# Editing a minibinder against UDP-N-acetylenolpyruvoylglucosamine reductase

The target was UDP-N-acetylenolpyruvoylglucosamine reductase from Gammaproteobacteria.

Target sequence: MSTERASLKTHNTFALPVNAAHLVIADRIELMIKVWQKTQKRQEPLLVLGEGSNVLFLEDFAGTVMINQFKGIDIREETDAWYLHVGAGENWHGLVCTTLDNGIPGLENLALIPGLVGSAPIQNIGAYGIELKSVCDYVDLLDFNTGAIDRIPTSECGFGYRDSIFKHDFQTGHIIVGVGLRLSKQWSPMLNYGDLTKLDPETGDTTSDI

Starting binder: NREEMARDSEAKVKQLRARAKSLKAKGRNPALMELFVQLFQSTLAALAAGEAYVELDTSDLTPAQLALFIKRFKEPPQ

Modelled complex:
């Protein structure tokens, strides 16, 4: 249930003291759809936030802010790879840590990237010679108007340098709700790319790709 | 107080472009100043469009650069 006039201070990285007309923490698909329907009935804007790392509010937001907390990390081991299904509301760095704690290599080069898993496909996040597309299996996209979830395989996501179809074609009326990953058990030169512990943290080399 | 924000943003763009030019002339990396220029230019565009927020393109920032940007932004005025 949304509240009237809610602080956004803890929901944006800049910690600005602004308010939204409504703030909803959404941890289920059904709730996301209900929130969308309410915003359409109220004829007000909807802004979906994860950690708010790239949004600066200029004034109070005269609409609904929805915080994506749709979580879940499902891991399925196969002969040649691990297959993960991850809820879009999971923290990206937290996912990387979880895979390492479970002995699953493949995401190390993408560690410390801020934001949610659902934000990662939008700009095809990348670091240290690896981009999301190299480990992505699919992206699950919810259409708020139909309630349908379309599973879009990586080859159809239009991934390019800091770009995807999610950056252009699905900015309104849709939300990423899940990301599928395939983490190969085969030896990969990119997993051996540079001993990352030898990069000079003072020069920012370990952080230059974000 | 959108007019005040617009005047401040215009002044900041002019100031920061001059600082970026000075840094380049001294062989220094102007990337942080250029990001602040982008911020204030985006603010002007958002104000002209009647938008309540600015979405920044931080995709090329390292975590350290982003942390530094946020720190500089949060410093008290004056």
């Amino acid at each position: 249930m949304s509240t009237e006039r809610a602080s956004l201070k803890t929901h944006n990285t800049f910690a600005l003291p602004v308010n939204a007309a409504h703030l909803v923490i959404a941890d289920r698909i059904e709730l996301m759809i209900k929130v969308w329907q309410k915003t359409q009935k109220r004829q007000e804007p909807l802004l979906v936030l994860g950690e708010g790392s790239n949004v600066l509010f200029l004034e109070d937001f005269a609409g609904t802010v929805m915080i994506n907390q749709f979580k879940g990390i499902d891991i399925r081991e196969e002969t040649d790879a691990w297959y993960l299904h991850v809820g879009a509301g999971e923290n990206w760095h937290g996912l990387v840590c979880t895979t390492l704690d479970n002995g699953i290599p493949g995401l190390e080069n993408l560690a410390l990237i801020p934001g949610l898993v659902g934000s990662a496909p939008i700009q095809n996040i990348g670091a240290y010679g690896i981009e999301l597309k190299s480990v992505c299996d699919y992206v699950d996209l919810l259409d708020f108007n139909t309630g349908a979830i379309d599973r879009i395989p990586t080859s159809e996501c239009g991934f390019g340098y800091r770009d995807s179809i999610f950056k252009h074609d699905f900015q309104t009326g849709h939300i990423i709700v899940g990301v599928g990953l395939r983490l190969s058990k085969q030896w990969s030169p990119m997993l051996n790319y540079g001993d990352l512990t030898k990069l000079d943290p003072e020069t920012g080399d370990t952080t230059s790709d974000i | 107080n959108r007019e005040e924000m617009a005047r401040d943003s215009e002044a900041k763009v002019k100031q920061l472009r001059a600082r970026a030019k000075s840094l380049k002339a001294k062989g220094r990396n102007p990337a942080l100043m250029e990001l602040f220029v982008q911020l204030f230019q985006s603010t002007l565009a958002a104000l002209a469009a009647g938008e309540a927020y600015v979405e920044l393109d931080t995709s090329d920032l390292t975590p350290a650069q982003l942390a530094l940007f946020i720190k500089r932004f949060k410093e008290p005025p004056q």

All structures and binding effects described here were predicted by computer, and none was measured in a laboratory.

Step 1. Isoleucine in place of the binder's Leu61 scored level with the starting design, which remained the template, the best design so far and the basis for the next edit. Neither side chain made steady target contact from this loop, which may be why reshaping it mattered little.

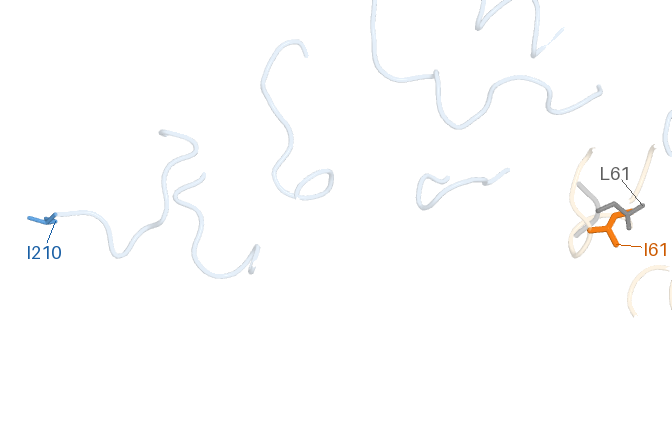
Isoleucine in place of Leu61 near target Ile210, with the old side chain gray, the new one orange and the target blue. Only one of the repeated predictions is pictured each time, with dashes for its possible hydrogen bonds; the description keeps to bonds found in a majority of the models.

Step 2. Methionine in place of both Thr62 and Pro63 weakened the modelled interaction. Loop residue Thr62 had no steady partner, while Pro63, in the binder's third helix, had rested on target Leu112. The variant could not be placed reliably, so the cause stayed unclear.

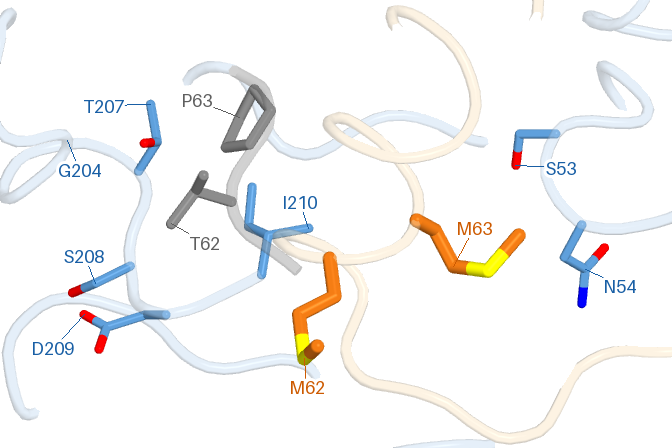
Methionines at 62 and 63, overlaid on the earlier pose, with target Ser53, Asn54 and Ile210.

Step 3. Serine in place of Thr62, with glutamate in place of both Gln65 and Ile70, was predicted to be tolerated but brought no gain, so the template stood. Ser62 and Glu65 made no steady contact. In the third helix, Glu70 still touched target Thr13 but lost isoleucine's contact with target Phe14.

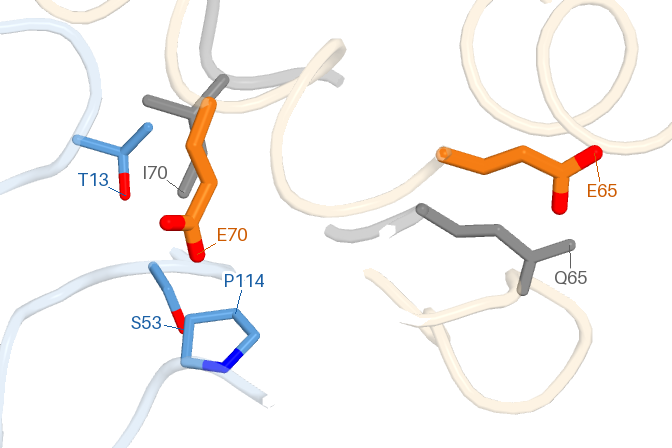
Glutamates at 65 and 70 with target Thr13, Ser53 and Pro114, the old binder overlaid on the new pose.

Step 4. Lysine in place of Ala64 scored below the template. This third-helix alanine had no steady target contact, and the variant's placement was uncertain, leaving the drop unexplained.

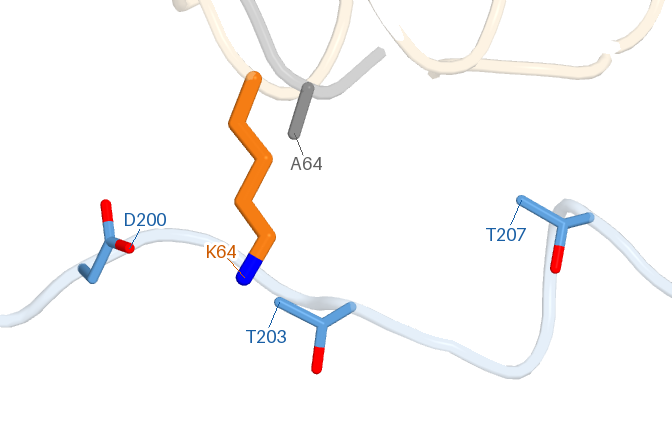
Lysine in place of Ala64, with target Asp200, Thr203 and Thr207.

Step 5. With leucine in place of Pro63 and tyrosine in place of Leu66, the modelled interaction got far stronger, and this became the template. Pro63 had touched only target Leu112. In a shifted pose, Leu63 lay against His93, Leu112, Ile113 and Pro114 and formed a backbone hydrogen bond with Leu112. Unlike proline, leucine offers a backbone NH and a projecting hydrophobic side chain, which plausibly helped. Tyr66 kept the contact with target Pro114 and added hydrogen bonds to Thr13 and the Ser53 backbone, so either edit could have contributed.

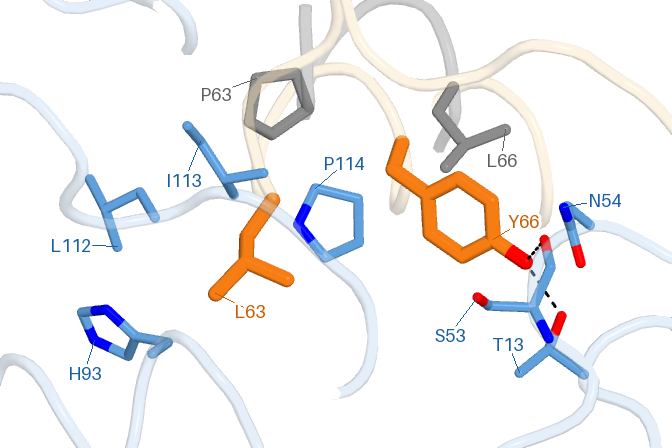
Leucine at 63 and tyrosine at 66, with target Thr13, Ser53, His93, Leu112 and Pro114.

Step 6. Serine in place of Ala52 left the modelled interaction about the same and was not kept. Both loop residues touched target Glu59 and bonded to target Leu58 backbone to backbone, a link that needs no hydroxyl.

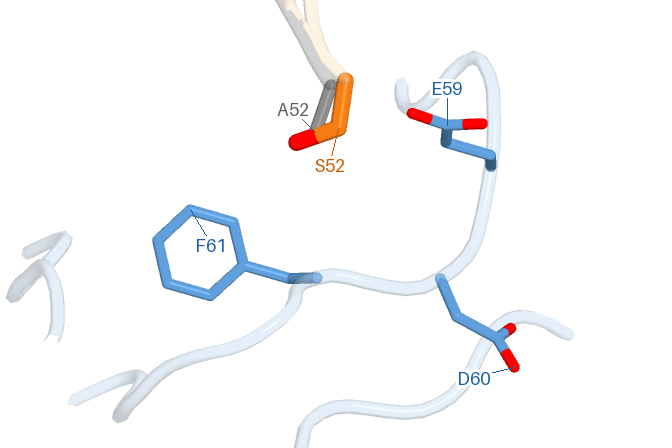
Serine in place of Ala52, with target Glu59, Asp60 and Phe61.

Step 7. Isoleucine in place of Thr43 was predicted to be advantageous and joined the template. This second-helix position switched from target Leu58 to target Leu56, where a fully nonpolar side chain probably fitted well. The binder's own Leu56 also reached target Phe14, although Tyr66 lost its hydrogen bond to target Thr13.

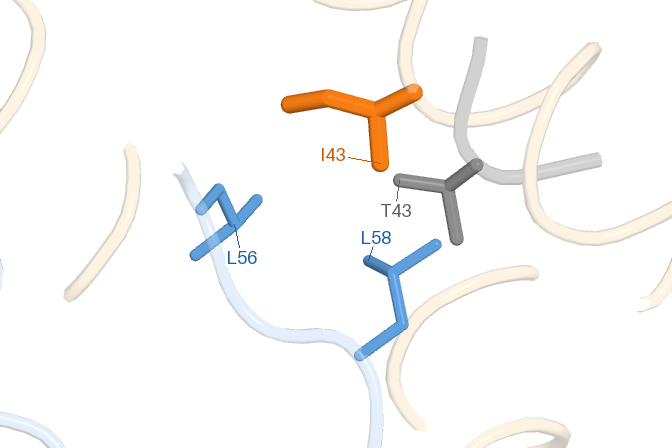
Isoleucine in place of Thr43, with target Leu56 and Leu58.

Step 8. Glutamate in place of Gln41 and proline in place of Leu63 scored below the template. Position 41, in the second helix, had no steady contact either way. Proline gave up target His93, Pro114 and the backbone bond to Leu112, making it the likelier cause.

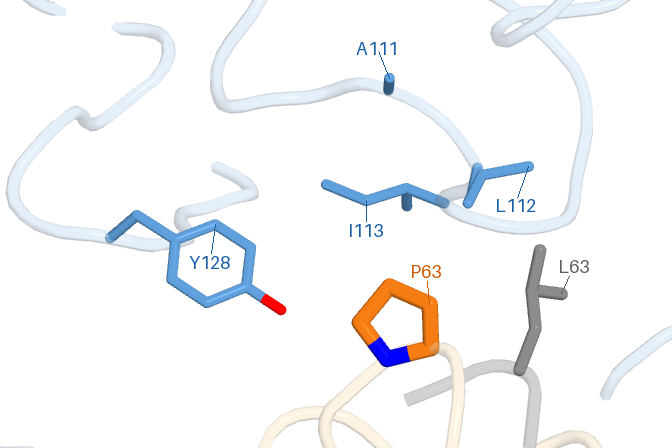
Proline in place of Leu63 with target Leu112 and Ile113, the old binder overlaid on the new pose.

Step 9. Lysine in place of Arg2 and serine in place of Ala52 were predicted to be tolerated, and the template stayed. In the first helix, Lys2 preserved the salt bridge to target Glu59. Ser52 added a hydrogen bond to the same glutamate, without evident benefit.

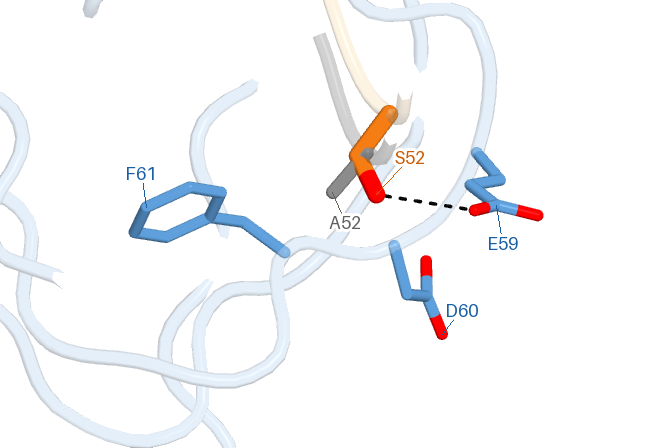
Serine at 52, with target Glu59, Asp60 and Phe61.

Step 10. Proline in place of Leu63, now alone, was predicted to be damaging. The contacts with target His93 and Pro114 and the backbone bond to Leu112 disappeared again, as did the salt bridge from binder Asp60 to target Arg162. This isolated leucine's advantage, though not whether it came from packing or hydrogen bonding.

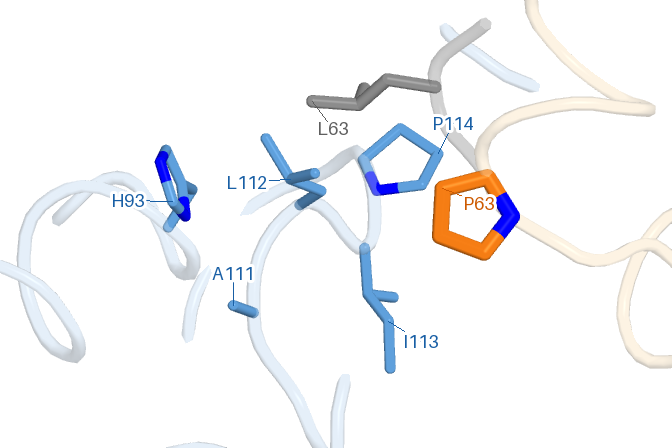
Proline in place of Leu63, with target His93, Leu112, Ile113 and Pro114.

Step 11. Arginine in place of the binder's Leu47, tryptophan in place of Phe73 and tyrosine in place of Lys74 scored far below the template. Each kept its target partners: Leu58 for position 47, Phe14 and Leu56 for 73, and the Phe14 backbone for 74. The pose shifted, however. Charge beside a leucine or extra bulk around Phe14 may have fitted poorly, but no single edit could be blamed.

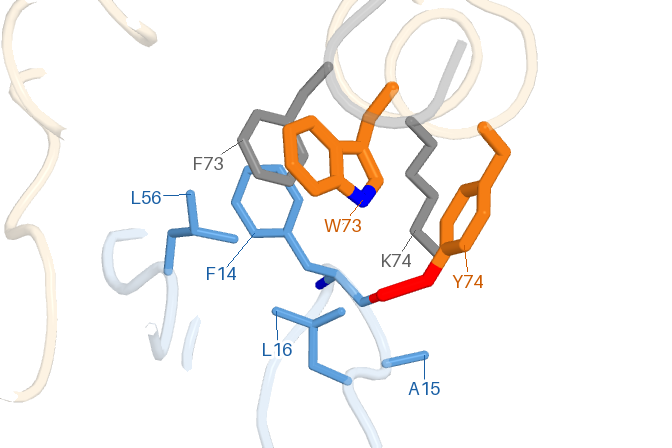
Tryptophan at 73 and tyrosine at 74, with target Phe14, Leu16 and Leu56.

Step 12. Lysine in place of Arg2, by itself, scored on a par with the template and was not adopted. It retained the salt bridge to target Glu59 and added packing against Leu58 and Glu59, suggesting that either positive side chain could serve.

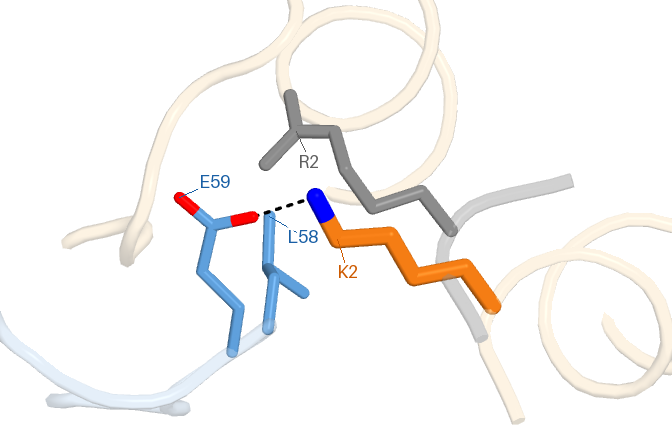
Lysine in place of Arg2, with target Leu58 and Glu59.

Step 13. Lysine in place of Gln38, leucine in place of Tyr66 and valine in place of Ile70 strengthened the modelled interaction, and all three entered the template. Position 38, in the second helix, still had no steady partner. Leu66 sat against target Ser53 and Pro114, giving up tyrosine's contacts with Phe14 and Asn54 and its bond to the Ser53 backbone. Val70 kept target Phe14 but left Thr13. Smaller side chains may have suited these loops, though the contacts did not explain the gain.

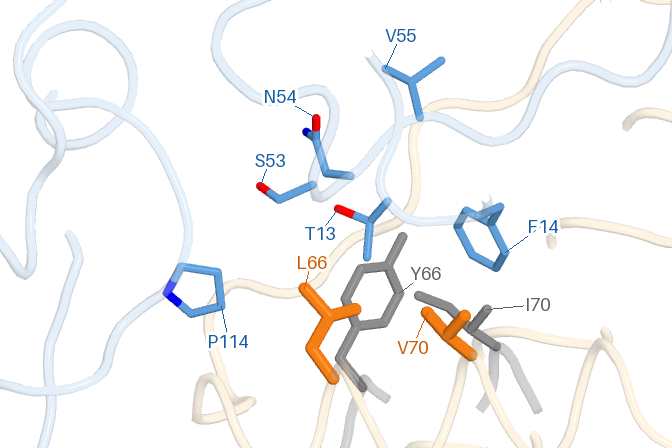
Leucine at 66 and valine at 70, with target Thr13, Phe14, Ser53 and Pro114.

Step 14. Leucine in place of Ala46 and valine in place of Tyr53 were predicted to be severely damaging. Ala46 had grazed target Leu58 from the second helix, whereas Leu46 found no steady contact. On the binder's strand, Val53 retained target Val55, Phe57 and Phe61 but no longer reached target Leu47. Losing the ring's coverage of this hydrophobic patch was a plausible cause.

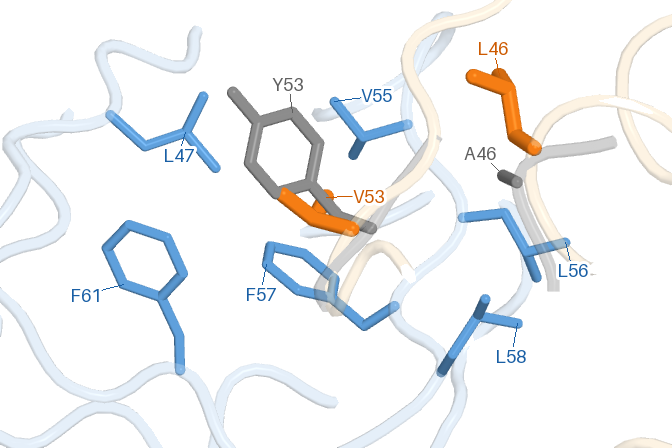
Leucine at 46 and valine at 53, with target Leu47, Val55, Phe57, Leu58 and Phe61.

Step 15. With tyrosine in place of Phe73, the modelled interaction hardly changed, and the template was retained. The third-helix ring still lay against target Phe14 and Leu56, apparently with room for a hydroxyl.

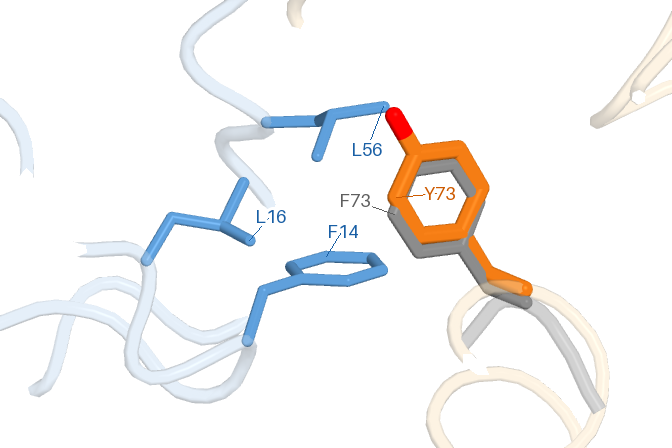
Tyrosine in place of Phe73, with target Phe14, Leu16 and Leu56.

Step 16. Proline in place of Tyr53 and phenylalanine in place of Val70 made the modelled interaction far weaker. Pro53 lost target Leu47, and neighbouring Ala52 lost its backbone bonds to target Leu58 and Glu59, consistent with proline distorting the strand pairing. Phe70 spread from target Phe14 onto Thr13 and Ser53, and its effect could not be separated.

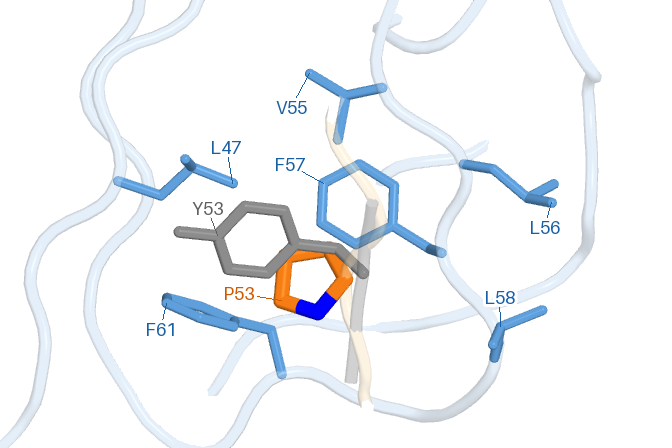
Proline in place of Tyr53, with target Leu47, Val55, Phe57 and Phe61.

Step 17. Tyrosine in place of both Asn29 and Gln65, with tryptophan in place of Tyr53, scored far below the template. Of the original residues, only Tyr53 had steadily touched the target. Tryptophan might have been too large for its patch, but without a reliable pose this remained a guess.

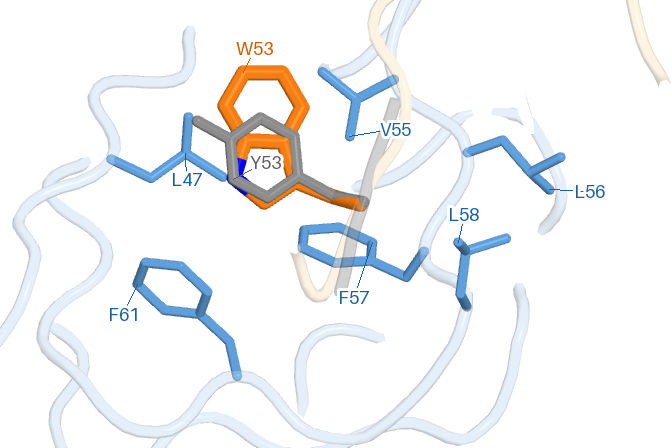
Tryptophan in place of Tyr53, with target Leu47, Val55, Phe57 and Phe61.

Step 18. Valine in place of the binder's Leu47 and tyrosine in place of Gln65 were predicted to be highly damaging. Val47 still met target Leu58 from the second helix, while Tyr65 only brushed target Pro201 and Thr207. Leu66 lost target Ser53, and Lys74 lost its bond to the target's Phe14 backbone, hinting that the third helix sat less well.

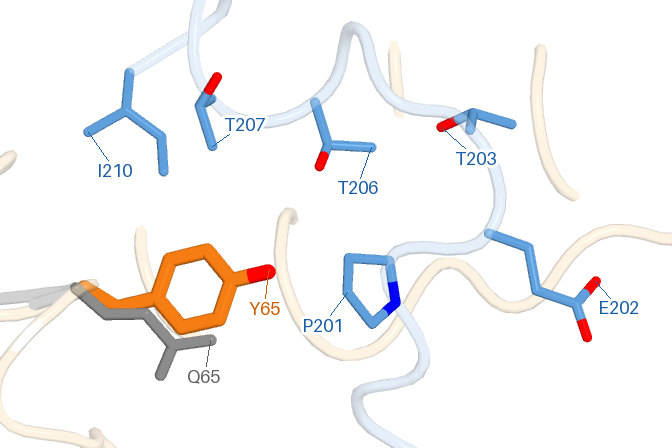
Tyrosine in place of Gln65, with target Pro201, Thr207 and Ile210.

The best design overall came from step 13 and scored far above the start. It carried Lys38, Ile43, Leu63 and Val70, with position 66 back at its original leucine.

Final binder: NREEMARDSEAKVKQLRARAKSLKAKGRNPALMELFVKLFQSILAALAAGEAYVELDTSDLTLAQLALFVKRFKEPPQ

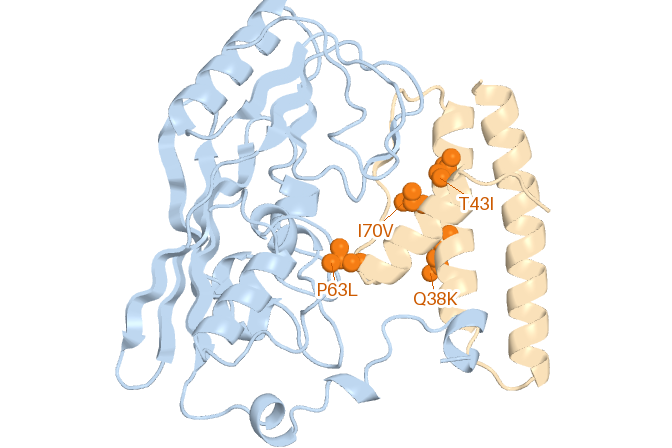
The final complex, with the target pale blue, the binder pale orange and side chains that differ from the start as orange spheres.

The predictions favored a binder that paired its backbone with the target's Asn54 to Glu59 stretch, through binder residues 52, 54 and 56, and laid Tyr53 across target Leu47, Val55, Phe57 and Phe61. Hydrophobic side chains flanked this pairing. The clearest preferences were for leucine at 63, against target His93, Leu112 and Pro114, and isoleucine at 43, against target Leu56. Binder Leu47 and Leu66 added packing, while Phe69, Val70 and either phenylalanine or tyrosine at 73 gathered around target Phe14. Arginine or lysine at 2 matched target Glu59, and binder Asp60 matched target Arg162.

The predictions argued against proline at 63 and lysine at 64. Every variant that replaced binder Tyr53 or Leu47, or put tyrosine at 65, also scored far lower, though always alongside other edits. The same caveat applied to phenylalanine at 70, tryptophan at 73 and tyrosine at 74.